# Designing a helical minibinder against a DUF5615 protein

The surface covered by the binder consisted mainly of a helix rich in lysine and arginine, with an exposed phenylalanine at its centre and a loop at its end. It belonged to a DUF5615 domain-containing protein from Cytophagales. Binding was never measured, and every structure and outcome described here was computed.

Target sequence: MKILLDENVPKKLRFRLKSRLGVTEVQTVRDMGWTGRKNGELLGLLTLNGFNLLITIDKSLYKQQNLDNFSVTVVVLNVKTTRYEDIQPIFNQLFDTILSPPPGKVVILTPQ

Starting binder sequence: SAATERRLARQLIARLGRRVVEELGDDESKELYAKTAERAARQGAGSLAGVIEAALQVIDEAIDEHPGDREVYRTLVPFMDLVMKIVRELLAEQ

Folding the sequences together gives this model.
């Protein structure tokens, strides 16, 4: 599985994702040179480059996208801040989603 | 079995030590290996997952010691990729 991290997702998350056996590549929007791309363009770029999953913190931008024509899963981290410590409580939910990502869906993960 | 998991953990530590020298070669990567091996031993890591967690903790600490330094990732990424490459090789041999 190839995973893209949207802007403002903490870079430490990259290493936790790389530790999962099913994950073969983790890149950021900045690594790919895709900073500032519109959501529809970004989804097209993800698809063309073989990414399976996009992880983002900005739930407002992806709430209204129709992803039925894409195989990509968009995971929205519904957290208080972009700090890594606020993402740690949802690691199990995130890893469960990665095991069985629903194609063409937005999955919103919220700390309990 | 628990014996199999302990053997795999020891094999990961041993192979990582050799491969860090052979494939990465830099002093920072060797230090990451030494810290990982020490952490795994201190925590009694008896599985691949336990050794992987030790590596992740060492990586987290290296990032925290260099706040805002993007250059630290140039060492950390290849190191973590090598850890997982060896894990996959060990599992494929089983």
């Amino acid at each position: 599985m190839k995973i893209l991290l949207d802007e403002n997702v903490p870079k430490k998350l990259r290493f936790r994702l790389k530790s999962r056996l099913g994950v073969t590549e983790v890149q950021t929007v900045r690594d790919m040179g895709w900073t500032g791309r519109k959501n529809g363009e970004l989804l097209g770029l993800l698809t063309l480059n073989g990414f399976n999953l996009l992880i983002t913190i900005d739930k407002s931008l992806y709430k209204q996208q129709n992803l039925d024509n894409f195989s990509v899963t968009v995971v929205v981290l519904n957290v208080k801040t972009t700090r890594y410590e606020d993402i740690q409580p949802i690691f199990n939910q995130l890893f469960d989603t990665i095991l069985s990502p629903p194609p063409g869906k937005v999955v919103i993960l919220t700390p309990q | 079995s628990a014996a199999t998991e302990r053997r795999l953990a020891r094999q990961l530590i041993a192979r990582l030590g050799r491969r860090v020298v052979e494939e990465l070669g830099d002093d920072e990567s060797k230090e990451l290996y030494a810290k990982t091996a020490e952490r795994a031993a201190r925590q009694g890591a008896g599985s691949l997952a336990g050794v992987i967690e030790a590596a992740l903790q060492v990586i987290d600490e290296a990032i925290d010691e260099h706040p805002g330094d993007r250059e630290v990732y140039r060492t950390l990424v290849p190191f973590m990729d090598l850890v997982m490459k060896i894990v996959r090789e060990l599992l494929a041999e089983q």

The 94-residue binder met this surface with helices 3 and 4. Its Leu56, Ile59, Ile63, Tyr73, Leu76, Val77 and Met80 surrounded the target's Phe15. Nearby, binder acids formed salt bridges with target bases: Glu53 and Asp60 with Arg16, Asp64 with Lys12, and Asp81 with Lys18. Each round made replacements in the incumbent, the best design so far, and was judged against it.

## Round 1: R42K and R70E

With R42K and R70E, the design ranked higher and became the incumbent. The binder's Arg70 had placed a positive charge near the target's Lys11 and Arg30, whereas Glu70 formed a salt bridge with Lys11. Relief of repulsion was a likely explanation, although R42K, on helix 2 and without steady target contact, was not tested separately.

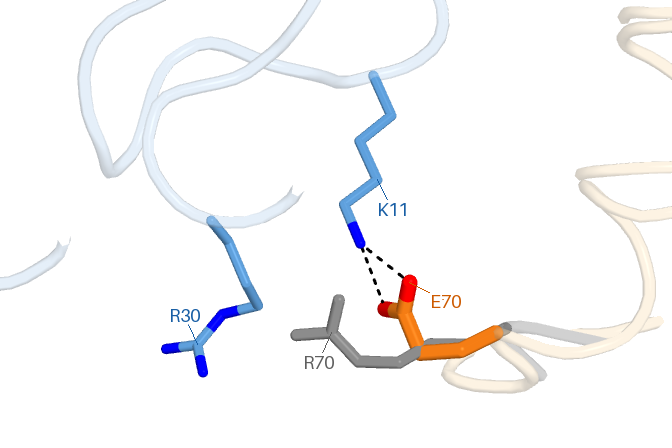
R70E beside target Lys11 and Arg30, with the old side chain gray, the new one orange and target residues blue. Throughout, dashed lines are the polar contacts of just the one model drawn; the text follows the consensus of the predictions, so the two can differ.

## Round 2: E70W and R88I

E70W and R88I, both on helix 4, ranked lower and were dropped. Trp70 lay against the target's Lys11 and Arg30 but could form no salt bridge. The binder's Arg88 had hydrogen-bonded to the target loop's backbone, whereas Ile88, whose side chain has no donor, only grazed the target's Leu21. Binder Met80 also lost contact with target Lys18. Any of these losses may have contributed.

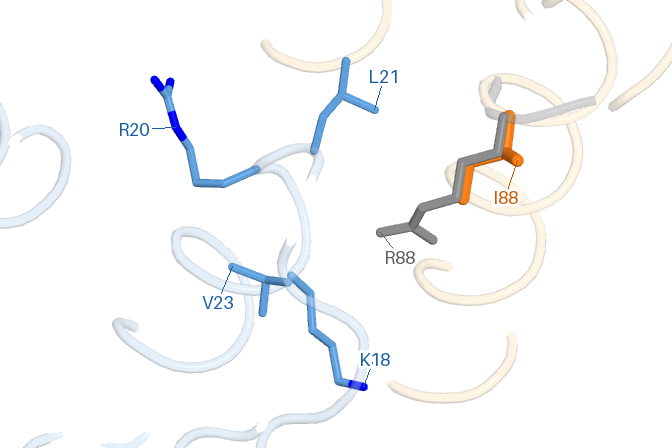
R88I near target Lys18, Arg20, Leu21 and Val23.

## Round 3: L56E, D64W, M80Y and L91Y

The combination of L56E, D64W, M80Y and L91Y ranked far lower, so the incumbent stayed. No reliable placement on the target emerged. Previously, Leu56 and Met80 had touched target Phe15, Asp64 had paired with target Lys12, and Leu91 had rested on target Leu21. Adding charge to a nonpolar cluster, losing a salt bridge and introducing bulky rings were all plausible costs.

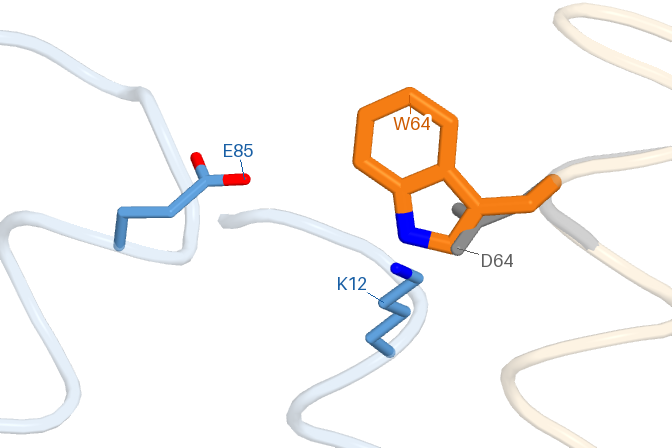
D64W, overlaid on the earlier pose, near target Lys12 and Glu85.

## Round 4: R15E, K35L, V77I and P78R

R15E, K35L, V77I and P78R ranked higher, and all four were carried forward. On helix 4, Ile77 touched the target's Arg14 and Phe15, as valine had, while the binder's Tyr73 gained packing and a hydrogen bond with Arg14. The other three positions had no steady target contact before or after. The larger isoleucine may have fitted more snugly, or removing proline may have steadied helix 4, but the effects could not be separated.

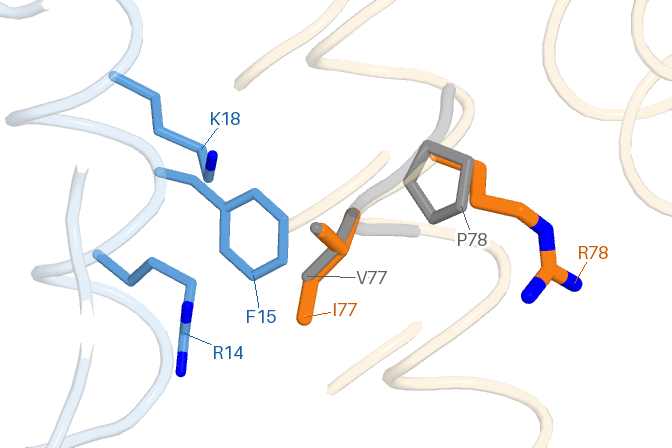
V77I and P78R with target Arg14, Phe15 and Lys18.

## Round 5: Q43E and E93Q

Q43E and E93Q left the rank about level and were not kept. Neither position, on helices 2 and 4 respectively, engaged the target consistently with either side chain, so moving a negative charge between them probably mattered little to the interface.

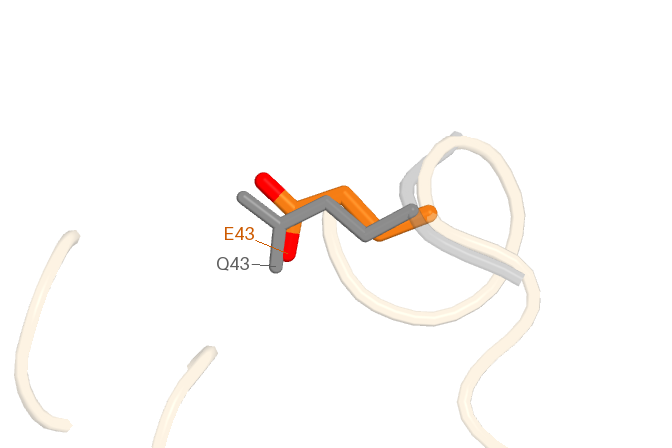
Q43E, with no target residue near enough to draw.

## Round 6: I59W, G68A, M84V and R88K

The variant carrying I59W, G68A, M84V and R88K ranked far lower and was discarded. The binder shifted on the target. Trp59 reached target Lys12 as well as Phe15, and Ala68, in a loop, lost glycine's faint contact with target Lys11. Val84 met target Phe15 and Lys18 instead of Ser19, while Lys88 hydrogen-bonded to the target backbone at Lys18 and Val23 rather than Leu21 and Val23.

Binder Ile52 and Glu53 gained contacts, but Leu56 left target Phe15 and Ser19, and Asp60 left target Lys12. One possible reading is that tryptophan crowded the cluster around Phe15.

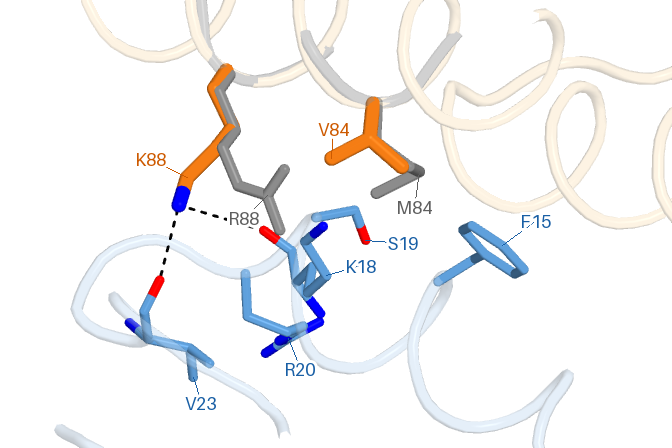
R88K and M84V near target Phe15, Lys18, Ser19 and Val23, with the old binder overlaid on the new pose.

## Round 7: D64G and E70Q

Together, D64G and E70Q ranked far lower, leaving the incumbent in place. The variant's position on the target was uncertain. The two acids had paired with target Lys12 and Lys11, respectively, and neither replacement carried a charge. Glycine, which tends to destabilize helices, may also have loosened helix 3.

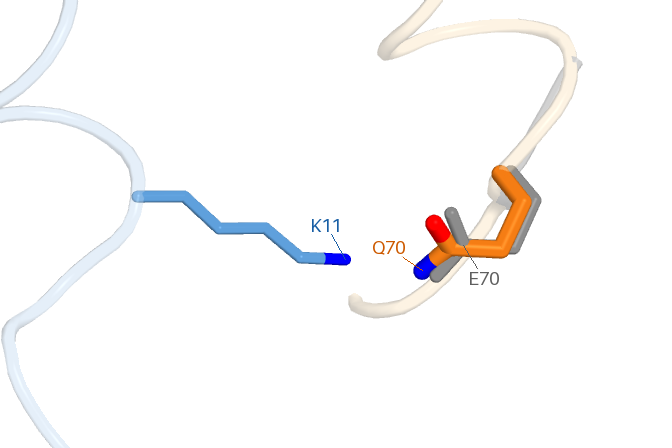
E70Q, overlaid on the earlier pose, beside target Lys11.

## Round 8: D60Q and I77F

D60Q with I77F also ranked far lower and was set aside. The prediction gave no dependable complex. Binder Asp60 had touched target Lys12 and paired with Arg16, and binder Ile77 had lain against target Arg14 and Phe15. Glutamine removed a complementary charge, and phenylalanine may have been too large for isoleucine's space.

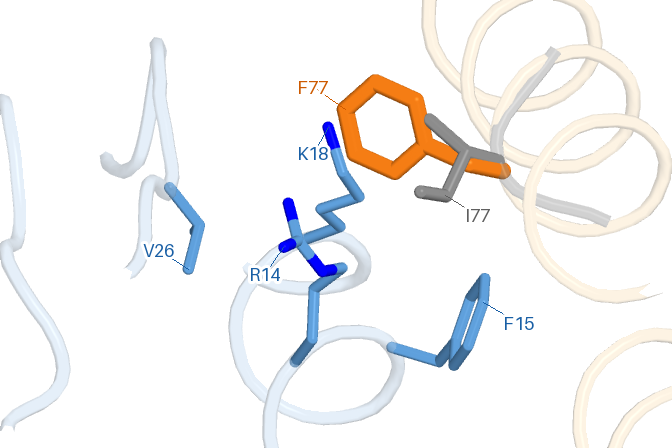
I77F, overlaid on the earlier pose, near target Arg14, Phe15 and Lys18.

## Round 9: E53R and M80R

Introducing E53R and M80R sent the design far lower in rank, and neither was retained. The binder could not be placed with confidence. Glu53 had paired with target Arg16, while Met80 had covered target Phe15, Lys18 and Ser19. Both arginines would have faced a positive surface, making repulsion a reasonable suspect.

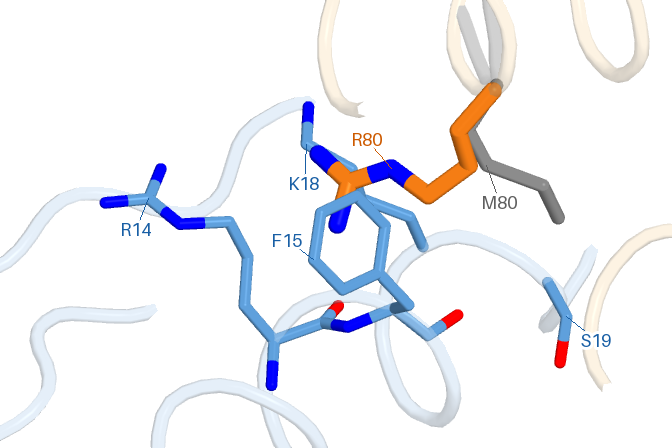
M80R, overlaid on the earlier pose, near target Arg14, Phe15, Lys18 and Ser19.

## Round 10: E38R and A55V

E38R and A55V produced a design that ranked higher and took over as the incumbent. Neither position, on helices 2 and 3 respectively, had a lasting target contact before or after. The contacts therefore did not explain the gain.

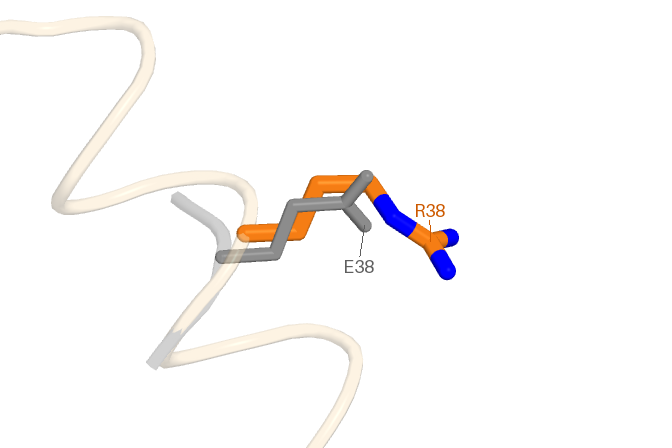
E38R, with no target residue close enough to show.

## Round 11: E70M and V87A

With E70M and V87A, the design ranked about the same, and the incumbent stayed. Met70 only brushed target Lys11, and Ala87 lost valine's marginal contact with target Leu21. Elsewhere, binder Ile52 and Ile63 gained contacts with target Ser19 and Lys11, respectively. The Glu70 salt bridge thus appeared dispensable here, suggesting that removing arginine in round 1 may have mattered more than adding an acid.

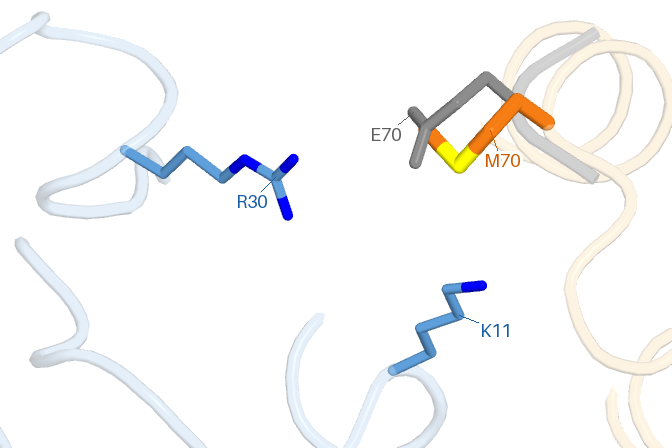
E70M beside target Lys11 and Arg30.

## Round 12: I63L and D81T

The pair I63L and D81T ranked far lower and was rejected. No trustworthy arrangement of the two proteins was found. Ile63 had fitted against target Lys12 and Phe15, and Asp81 had paired with target Lys18. Leucine's different branching might have disturbed the fit, or neutral threonine might have left Lys18 without a partner.

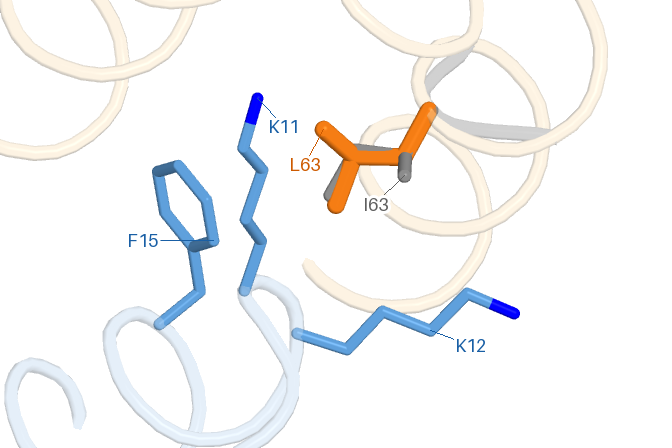
I63L, overlaid on the earlier pose, near target Lys11, Lys12 and Phe15.

## Round 13: D60W and D64Q

D60W and D64Q ranked far lower and went no further. The predicted placement was unreliable. These aspartates, one turn apart on helix 3, had formed salt bridges with target Arg16 and Lys12. Neutralizing both probably spoiled the charge match, and tryptophan's bulk may have added to the cost.

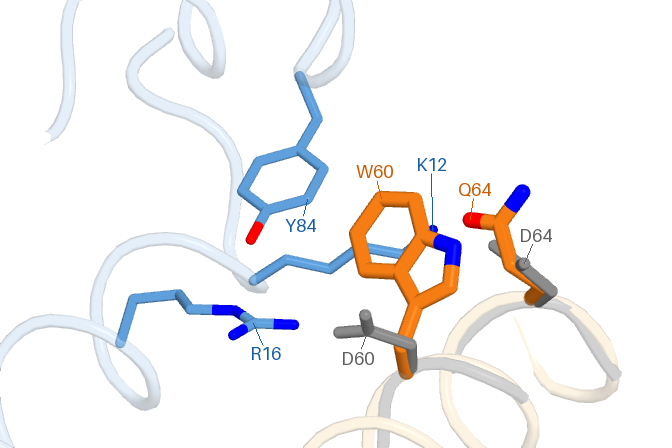
D60W and D64Q, overlaid on the earlier pose, near target Lys12, Arg16 and Tyr84.

## Round 14: E53L and M84R

After E53L and M84R, the design ranked far lower, so the incumbent held. No clear binding mode emerged. Leucine could not reproduce Glu53's salt bridge with target Arg16, and arginine brought charge to where Met84 had touched target Ser19. Both made the binder more positive, which presumably suited this basic surface poorly.

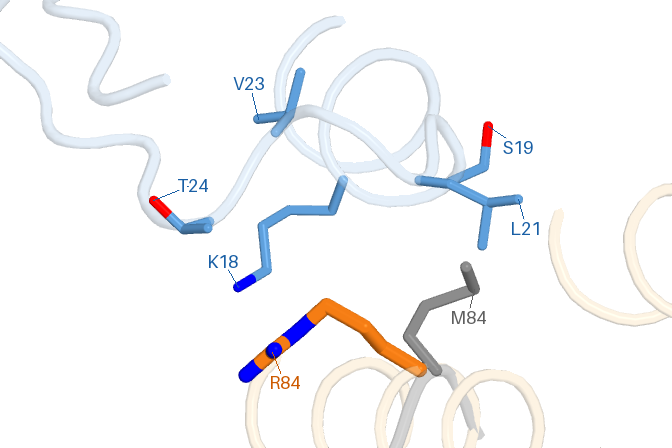
M84R, overlaid on the earlier pose, near target Lys18, Ser19, Leu21 and Val23.

## Round 15: E53R and E70I

Combining E53R with E70I gave a far lower rank, and both were dropped. The complex was too uncertain to interpret. The original glutamates had paired with target Arg16 and Lys11. Since an uncharged residue had been tolerated at binder position 70, the charge reversal at 53 seemed the likelier cause, though isoleucine need not behave like methionine.

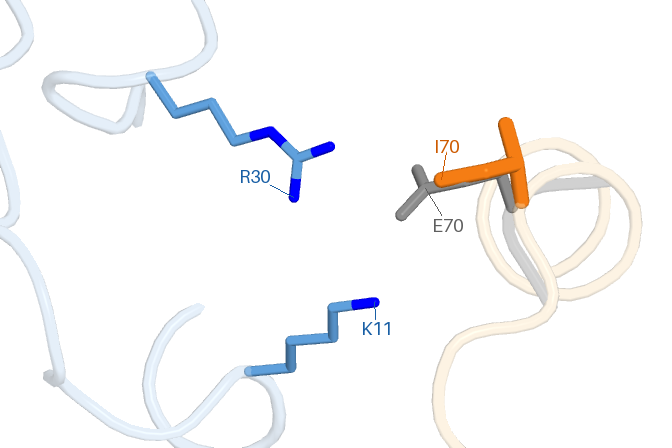
E70I, overlaid on the earlier pose, beside target Lys11 and Arg30.

## Round 16: D60W and R88F

D60W and R88F ranked far lower and were not adopted. The binder had no convincing position on the target. Asp60 had paired with target Arg16, and Arg88 had hydrogen-bonded to the target backbone at Leu21 and Val23. The aromatic replacements probably could not stand in for these polar links.

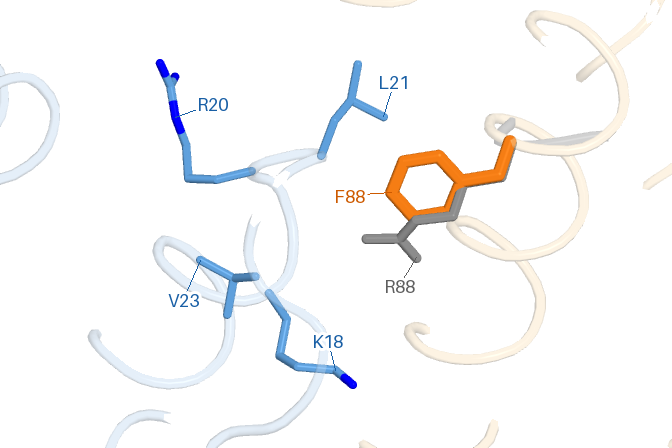
R88F, overlaid on the earlier pose, near target Lys18, Arg20, Leu21 and Val23.

## Round 17: E53S and L56N

The helix 3 replacements E53S and L56N ranked lower, leaving the incumbent unchanged. Ser53 lost the salt bridge with target Arg16. Asn56 still touched Arg16 but gave up leucine's contacts with target Phe15 and Ser19. A new salt bridge between binder Glu70 and target Arg30 apparently did not offset the lost charge pairing and nonpolar packing.

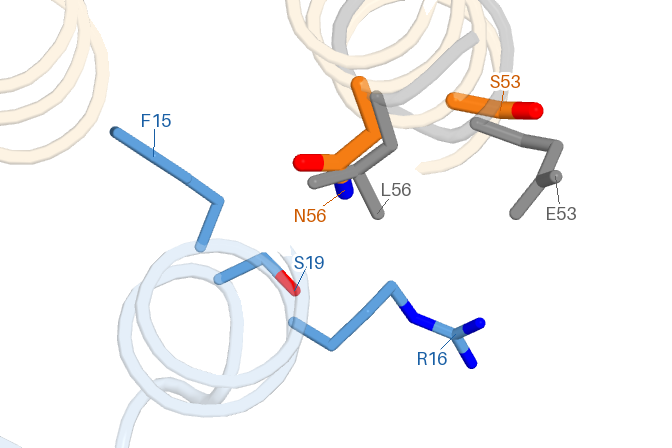
L56N and E53S with target Phe15, Arg16 and Ser19.

## The resulting design: R15E, K35L, E38R, R42K, A55V, R70E, V77I and P78R

The best design came from round 10 and included the replacements of rounds 1 and 4. It ranked far higher than the start, and its interface was predicted with confidence.

Final binder sequence: SAATERRLARQLIAELGRRVVEELGDDESKELYALTARRAAKQGAGSLAGVIEAVLQVIDEAIDEHPGDEEVYRTLIRFMDLVMKIVRELLAEQ

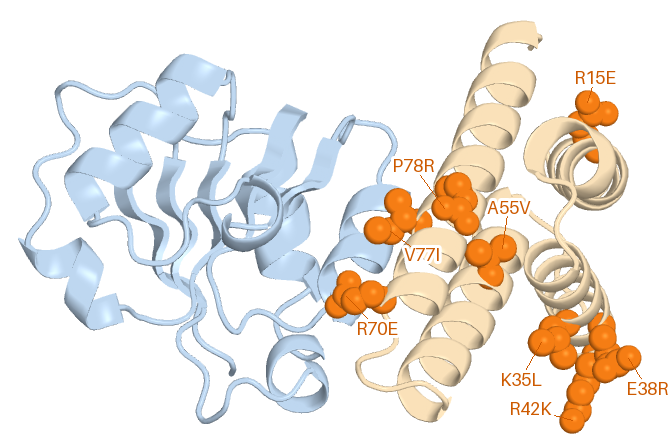
The final complex, with the target pale blue, the binder pale orange and side chains that differ from the start as orange spheres.

## What this target wants from a binder

The predictions favored a largely nonpolar cradle for target Phe15, built from binder Leu56, Ile59, Ile63, Tyr73, Leu76, Ile77 and Met80, with Tyr73 also hydrogen-bonding to target Arg14. Around it, they favored binder acids facing target bases: Glu53 and Asp60 for Arg16, Asp64 for Lys12, and Asp81 for Lys18. Binder position 70 accepted glutamate or methionine. Farther along helix 4, the favored designs kept nonpolar Met84 and Leu91 against target Ser19 and Leu21, and Arg88 as a hydrogen-bond donor to the target loop.

The predictions argued against removing the acids at 53, 60, 64 and 81, pointing positive charges at the basic helix, adding polar or bulkier aromatic side chains to the cradle, and making position 88 nonpolar. Because every round combined replacements, these preferences remained inferences about individual positions.